Nanobody substitutions against ribosomal protein uS9

A phenylalanine just short of the end of a long, basic tail is the most distinctive residue of this site on small ribosomal subunit protein uS9 from Borreliella afzelii. The site also takes in a helical surface bearing both hydrophobic and acidic side chains. Every structure and binding verdict here came from computation, not from experiment.

Target sequence: MKKSNFSNVNLSMGTGRRKSSVARVYIREGSGNIKVNNRDFDSYIQLENLRTMALSPLVLTNTLGKYDLYINVYGGGISGQSGAIRHGISRALFELDESNKMILRSNGFLTRDSRKVERKKFGQKKARKSFQFSKR

Starting nanobody: QLQLVESGGGLVQAGGSLRLSCTASGSYLGMGWFRQGPGKEREFVASIRFVGGSTYYADSVKGRFTISRDNAKNTLYLQMNSLKSEDTAVYYCAAEGLSPGGSLYIHWGKGTRVTVSS

Modelled complex:
Amino acid sequence: MKKSNFSNVNLSMGTGRRKSSVARVYIREGSGNIKVNNRDFDSYIQLENLRTMALSPLVLTNTLGKYDLYINVYGGGISGQSGAIRHGISRALFELDESNKMILRSNGFLTRDSRKVERKKFGQKKARKSFQFSKR
Amino acid sequence: QLQLVESGGGLVQAGGSLRLSCTASGSYLGMGWFRQGPGKEREFVASIRFVGGSTYYADSVKGRFTISRDNAKNTLYLQMNSLKSEDTAVYYCAAEGLSPGGSLYIHWGKGTRVTVSS
């Protein structure tokens, strides 16, 4: 009997863009696994501030951990790809459940428009004791 | 506002075990446990990062405590074994959240009391 056979069904899809980066995001039934170009999310995006940026639509819609995400991304550098991933996740979440629209729109996640990035709030601090919520 | 609801505290003999639970109503980047003993500052106990599942422990609890999460129930657990009187404290569930605009914040539970009698 195959495990996760059910997880091969896409519940929604979204395409995101940032500069020359393009991300295709597929949402499937699951338990919060995220793959980017067939690698674990944390292995692909190693900077904590970029991880938080890419995951922010899932956190703000209260859906992190509820679905598996499969993401193909190409073009640009890791910063642009992380933005494309955020945009693609946001569009997939909107398709999945339109009740997500207000929180996604109010954060500018449904547009590809460039805005100032909040870098300092996601910077690393080595050996901090809290969660080290921004570790790495 | 989102809530964190802890349970599982109580009175236990030294050497005994307890399991703490914390149910969250929302999504967080990670969750963990802190504790505050009598007359002491609040200190880190354990945490788990939701993406990737990395766990972290304070040296004082390594090998005795185990943190885990049930994604389906949005519930965080702390299995506490081989309890010592020094583990007596109020245990707080904590979650790292993200506000609109990208600011990180920590949401704290109200705490659950653990008393380890010798």

Numbering is sequential along each chain, not by an antibody scheme. Initially, the binder's Ser27 hydrogen-bonded to the target's Asn62–Leu64 loop, while binder Leu29, Val51 and Leu98 covered the surface around target Leu55 and Val59. Each step modified the best design so far, called the incumbent.

The first step put glutamate in place of the binder's Arg49, isoleucine in place of Pro100, leucine in place of Gly102 and threonine in place of Ile106. This sequence was predicted to bind far more loosely than the starting design. Arg49 had formed salt bridges with target Asp42 and Glu48, which a glutamate might repel. However, the variant could not be placed reliably, and no single substitution could be blamed.

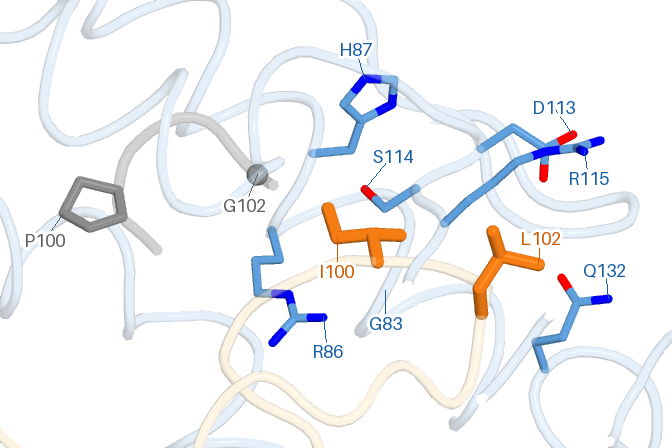
Isoleucine and leucine in place of binder Pro100 and Gly102, with target Arg86, His87 and Arg115 (binders superimposed; old side chains gray, new orange, target blue). In every panel, a dashed line is a polar contact in that particular model; only those that persist from model to model count as bonds in the text.

Taken alone, isoleucine in place of the binder's Pro100 likely diminished binding slightly, according to the model. Proline had grazed target Leu60 and Asn107, and isoleucine added only a light touch on target Ile103. Contacts were gained elsewhere too, leaving the decline unexplained. Proline stayed.

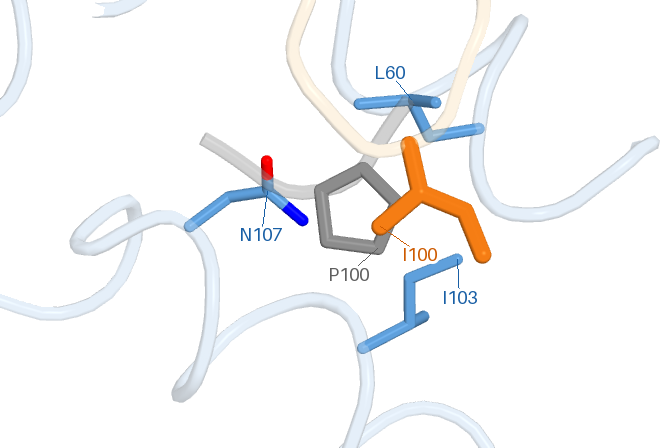
Isoleucine in place of binder Pro100, with target Leu60, Ile103 and Asn107.

For the variant with leucine, asparagine, threonine and histidine in place of the binder's Gly26, Gly52, Glu96 and Gly101, respectively, expected binding was far weaker than the incumbent's. Glu96 had rested against target Phe131, and the Gly101 backbone had hydrogen-bonded to target Asn107. No dependable complex emerged. Glycine permits backbone shapes that other residues resist, so replacing three may have strained the loops.

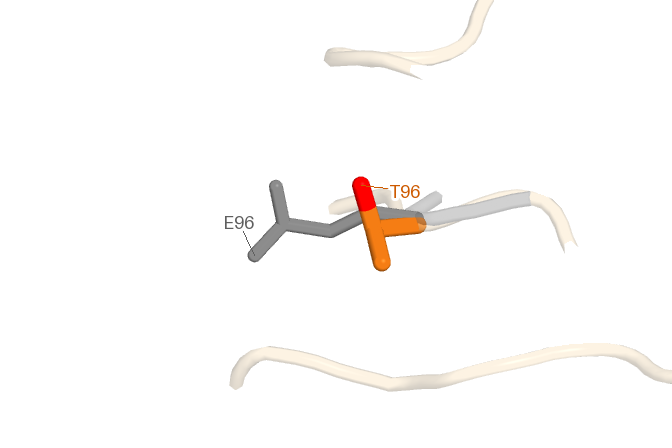
Threonine in place of binder Glu96, with the binders superimposed.

The sequence with isoleucine in place of the binder's Leu104 bound about as tightly as the incumbent in the model. The side chain exchanged target Phe122 for Thr52 and Ala127, while binder Arg49 lost its salt bridge to target Asp42. New contacts along the target's tail may have offset the losses, and leucine was retained.

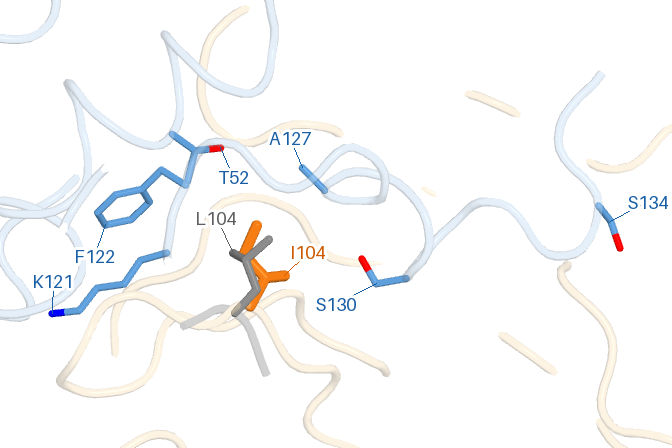
Isoleucine in place of binder Leu104, with target Thr52, Phe122 and Ala127.

From what the model said, threonine in place of the binder's Ile106, now on its own, likely diminished binding greatly. Isoleucine had made no consistent contact with the target, and the variant's placement was uncertain, so contacts offered no explanation. An indirect effect on loop shape was possible. This substitution could have sufficed to sink the first step.

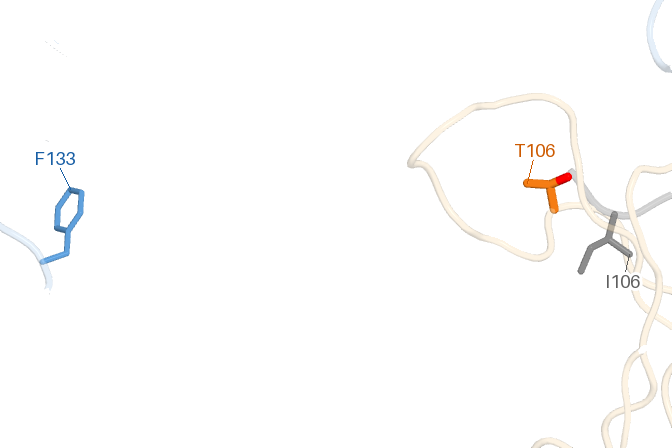
Threonine in place of binder Ile106, with target Phe133.

With tyrosine in place of the binder's Arg49, threonine in place of Ser54 and arginine in place of both Pro100 and Ser103, expected binding was on par with the incumbent's. The nanobody shifted. Tyr49 gave up arginine's salt bridges, lying instead against target Phe133 and Ser134 and hydrogen-bonding to the target's Phe131 backbone. Binder Arg103 paired backbones with target Lys121, but binder Ser27 lost its bonds to the target's loop backbone. One grip seemed to have been traded for another, and nothing was kept.

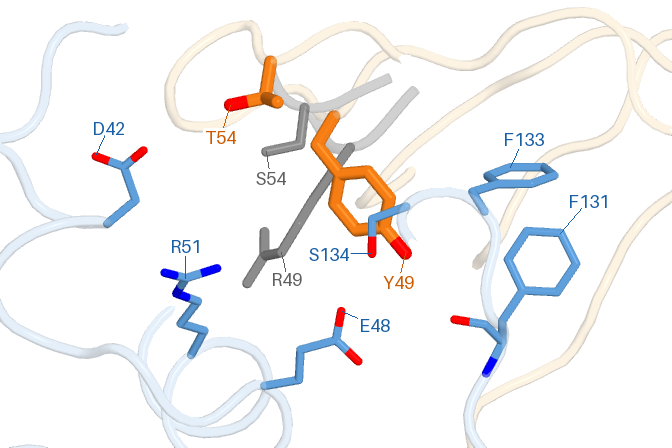
Tyrosine and threonine in place of binder Arg49 and Ser54, with target Asp42, Glu48, Phe131 and Phe133.

The sequence containing valine in place of the binder's Gly32 was computed to bind far more loosely. Glycine had only brushed target Phe131, and the variant had no trustworthy bound arrangement. A branched side chain may not have fitted at this point in the nanobody's fold.

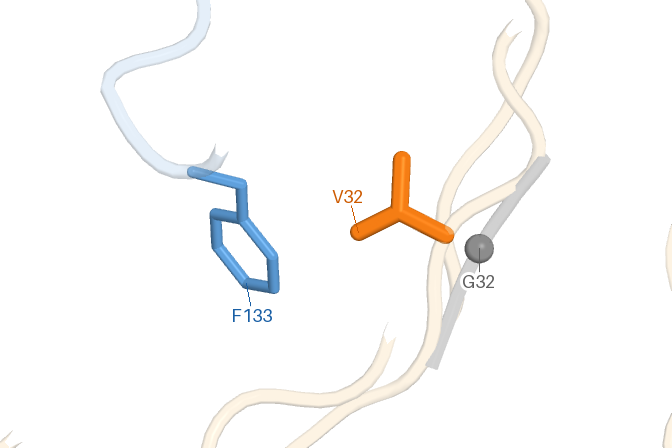
Valine in place of binder Gly32, with target Phe133 and the binders superimposed.

By the model's account, tyrosine in place of the binder's Val51 likely had little effect on binding. It preserved valine's contacts with target Phe41 and Leu55, reached target Ile34 and Leu64, and hydrogen-bonded to the backbone of target Gly32. However, the nanobody moved and its Arg49 lost the salt bridge to target Asp42. The hydrophobic patch apparently accepted a ring without net benefit, so valine remained.

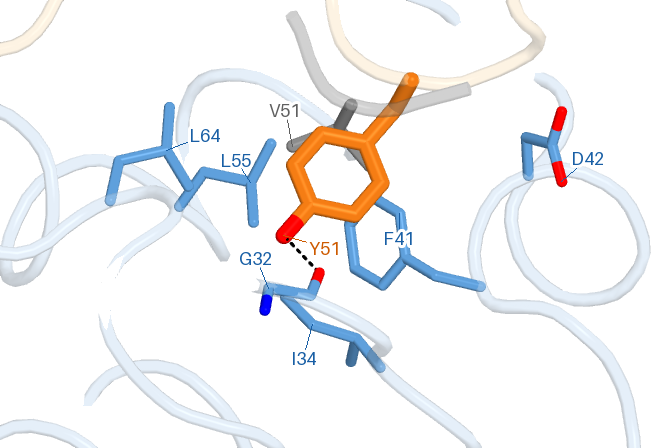
Tyrosine in place of binder Val51, with target Gly32, Ile34, Phe41, Leu55 and Leu64.

For methionine in place of the binder's Ser47, predicted binding was level with the incumbent's. The longer side chain met target Phe133 instead of Phe131, and binder Glu96 also lost target Phe131. New hydrogen bonds to target Gln132 and Lys135 suggested a tail held differently but no better. The incumbent stood.

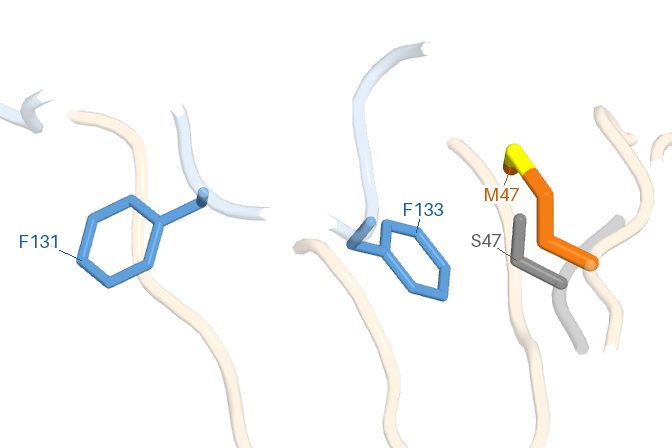
Methionine in place of binder Ser47, with target Phe131 and Phe133.

The next step put arginine in place of the binder's Gly30, tryptophan in place of Phe50, isoleucine in place of Val51 and leucine in place of Gly102. This sequence was predicted to bind more tightly and became the incumbent. Both glycines had only skimmed the target. Now Arg30 formed a salt bridge with target Glu48 and leaned on target Phe133, while Leu102 met target Phe109 and Lys121. Trp50 reached target Leu64, where phenylalanine had lacked a lasting partner. Ile51 kept target Leu55 and exchanged target Phe41 for Ile34 and Leu64. Greater hydrophobic coverage plausibly helped, though the credit belonged to the set.

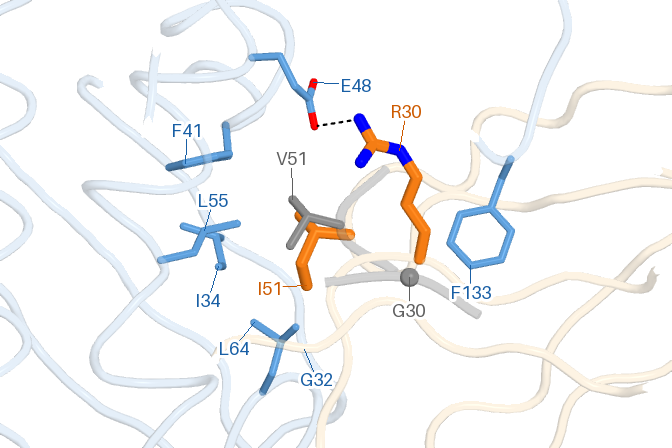
Isoleucine and arginine in place of binder Val51 and Gly30, with target Ile34, Glu48, Leu55, Leu64 and Phe133.

Lysine, asparagine, glutamate and threonine in place of the binder's Arg49, Ser99, Tyr105 and Ile106, respectively, likely enhanced binding in the model, and all were carried forward. Lys49 kept the salt bridge to target Glu48 and lost that to target Asp42, but it shed arginine's close approach to the target's Arg51, perhaps easing repulsion. Asn99 still only grazed target Leu60, and Glu105 had no stable partner. Binder Ile51 regained target Phe41, while binder Arg30 lost its salt bridge. Thr106 scarcely reached target Phe131, which isoleucine had by then engaged. Its acceptance here suggested that its earlier cost depended on the surrounding sequence.

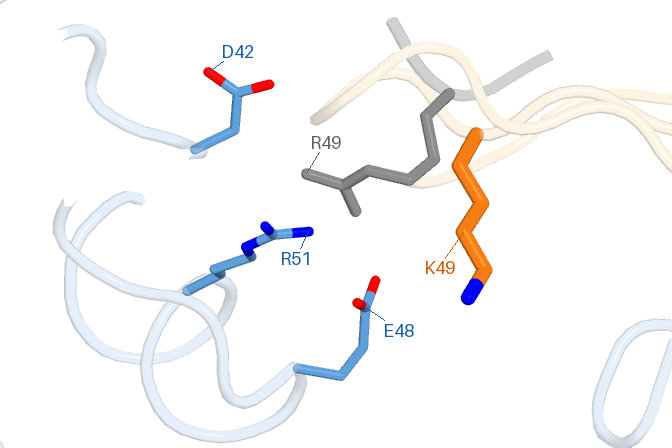
Lysine in place of binder Arg49, with target Asp42, Glu48 and Arg51.

For the variant with glutamate, phenylalanine, threonine and tyrosine in place of the binder's Lys49, Trp50, Asn99 and Glu105, respectively, expected binding was far weaker than the incumbent's. No credible complex was available to inspect. Reversing the charge facing target Glu48 and shrinking the ring that had covered target Leu64 and Gly65 were both plausible causes, though neither was isolated.

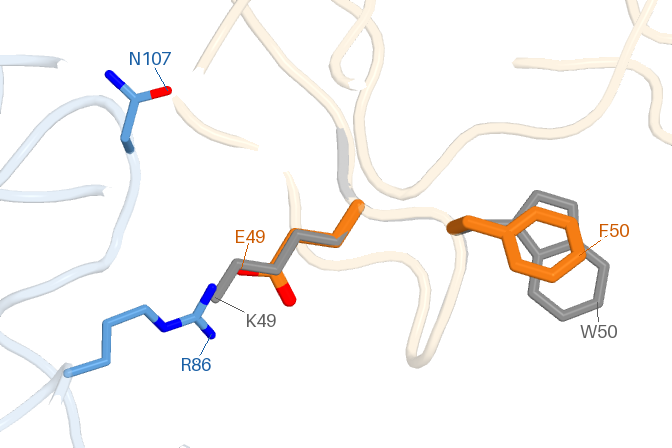
Phenylalanine and glutamate in place of binder Trp50 and Lys49, with target Arg86 and Asn107 and the binders superimposed.

The sequence carrying arginine in place of the binder's Ser27 and Gly52, leucine in place of Ile51 and methionine in place of Asn99 was modelled as binding far more loosely. Ser27 had hydrogen-bonded to target Asn62, Thr63 and Leu64, and Ile51 had sat against target Phe41, Arg51 and Leu55. Arginine would probably struggle to reproduce serine's close fit, but with several substitutions and no reliable structure, the cause remained open.

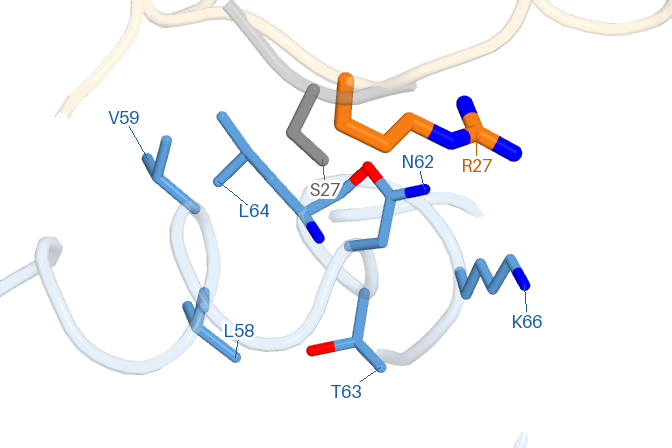
Arginine in place of binder Ser27, with target Val59, Asn62, Thr63 and Leu64.

The model indicated that threonine in place of the binder's Gly97 likely enhanced binding slightly, and this variant became the incumbent. Glycine had made no persistent contact, whereas threonine lightly touched target Val59. Binder Leu98 meanwhile lost target Leu60. These changes hardly explained the gain, although threonine may have stiffened the loop.

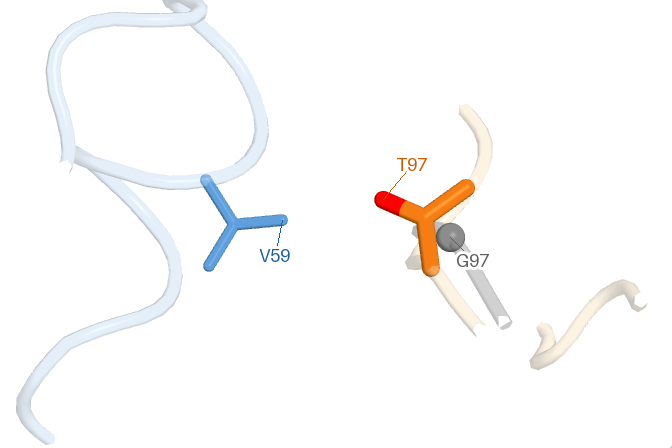
Threonine in place of binder Gly97, with target Val59.

With isoleucine, alanine, glutamate and glutamine in place of the binder's Arg30, Leu102, Ser103 and Leu104, respectively, binding was expected to be far weaker than the incumbent's. Arg30 had lain against target Phe133, and Leu102 had nestled among target Leu60, Phe109, Val117 and Phe122. The backbones of Leu102 and Leu104 had paired with target Gly123 and Gln124. The variant's position was unresolved, but stripping hydrophobic bulk from this loop may have contributed.

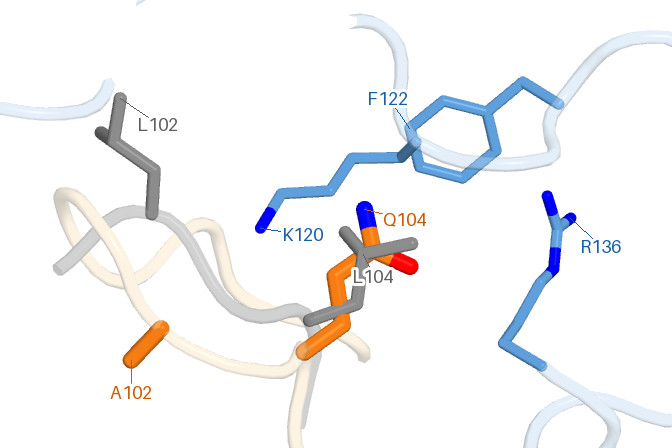
Alanine and glutamine in place of binder Leu102 and Leu104, with target Lys120, Phe122 and Arg136 and the binders superimposed.

The best design overall thus gained Arg30, Lys49, Trp50, Ile51, Thr97, Asn99, Leu102, Glu105 and Thr106. It was predicted to bind far better than the start, through a confidently modelled interface.

Final nanobody: QLQLVESGGGLVQAGGSLRLSCTASGSYLRMGWFRQGPGKEREFVASIKWIGGSTYYADSVKGRFTISRDNAKNTLYLQMNSLKSEDTAVYYCAAETLNPGLSLETHWGKGTRVTVSS

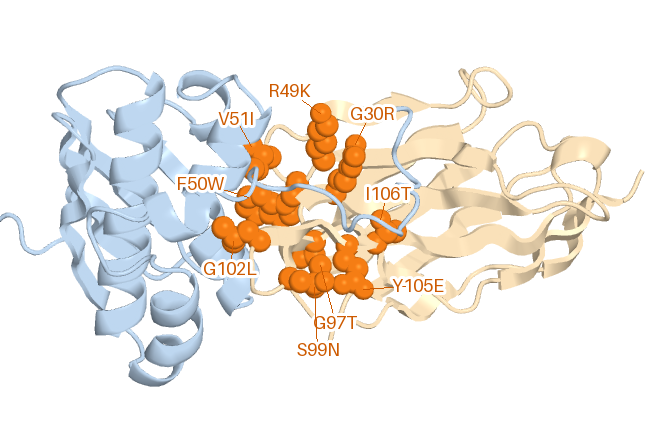
The whole final complex, with the target pale blue, the binder pale orange and side chains that differ from the start as orange spheres.

Overall, the predictions favored broad hydrophobic coverage of this target. Binder Trp50 lay over target Leu64, binder Ile51 against target Phe41 and Leu55, binder Leu98 along the helix bearing target Val59, and binder Leu102 among target Leu60, Phe109, Val117 and Phe122. The target's distinctive tail residue, Phe133, was surrounded by binder Arg30, Phe34, Ser47, Ala94 and Glu96. Around this packing, the favored binder had a small hydrogen-bonding side chain at position 27, a positive one at 49 facing target Glu48, and an acidic one at 105 that ultimately paired with target Lys126.

The predictions argued against valine at binder position 32, and against threonine at 106 in the starting background. Less firmly, because the evidence came from grouped substitutions, they discouraged glutamate at binder position 49, bulk at 27, replacing the glycines at 26, 52 and 101, and small or polar side chains in place of the leucines at 102 and 104.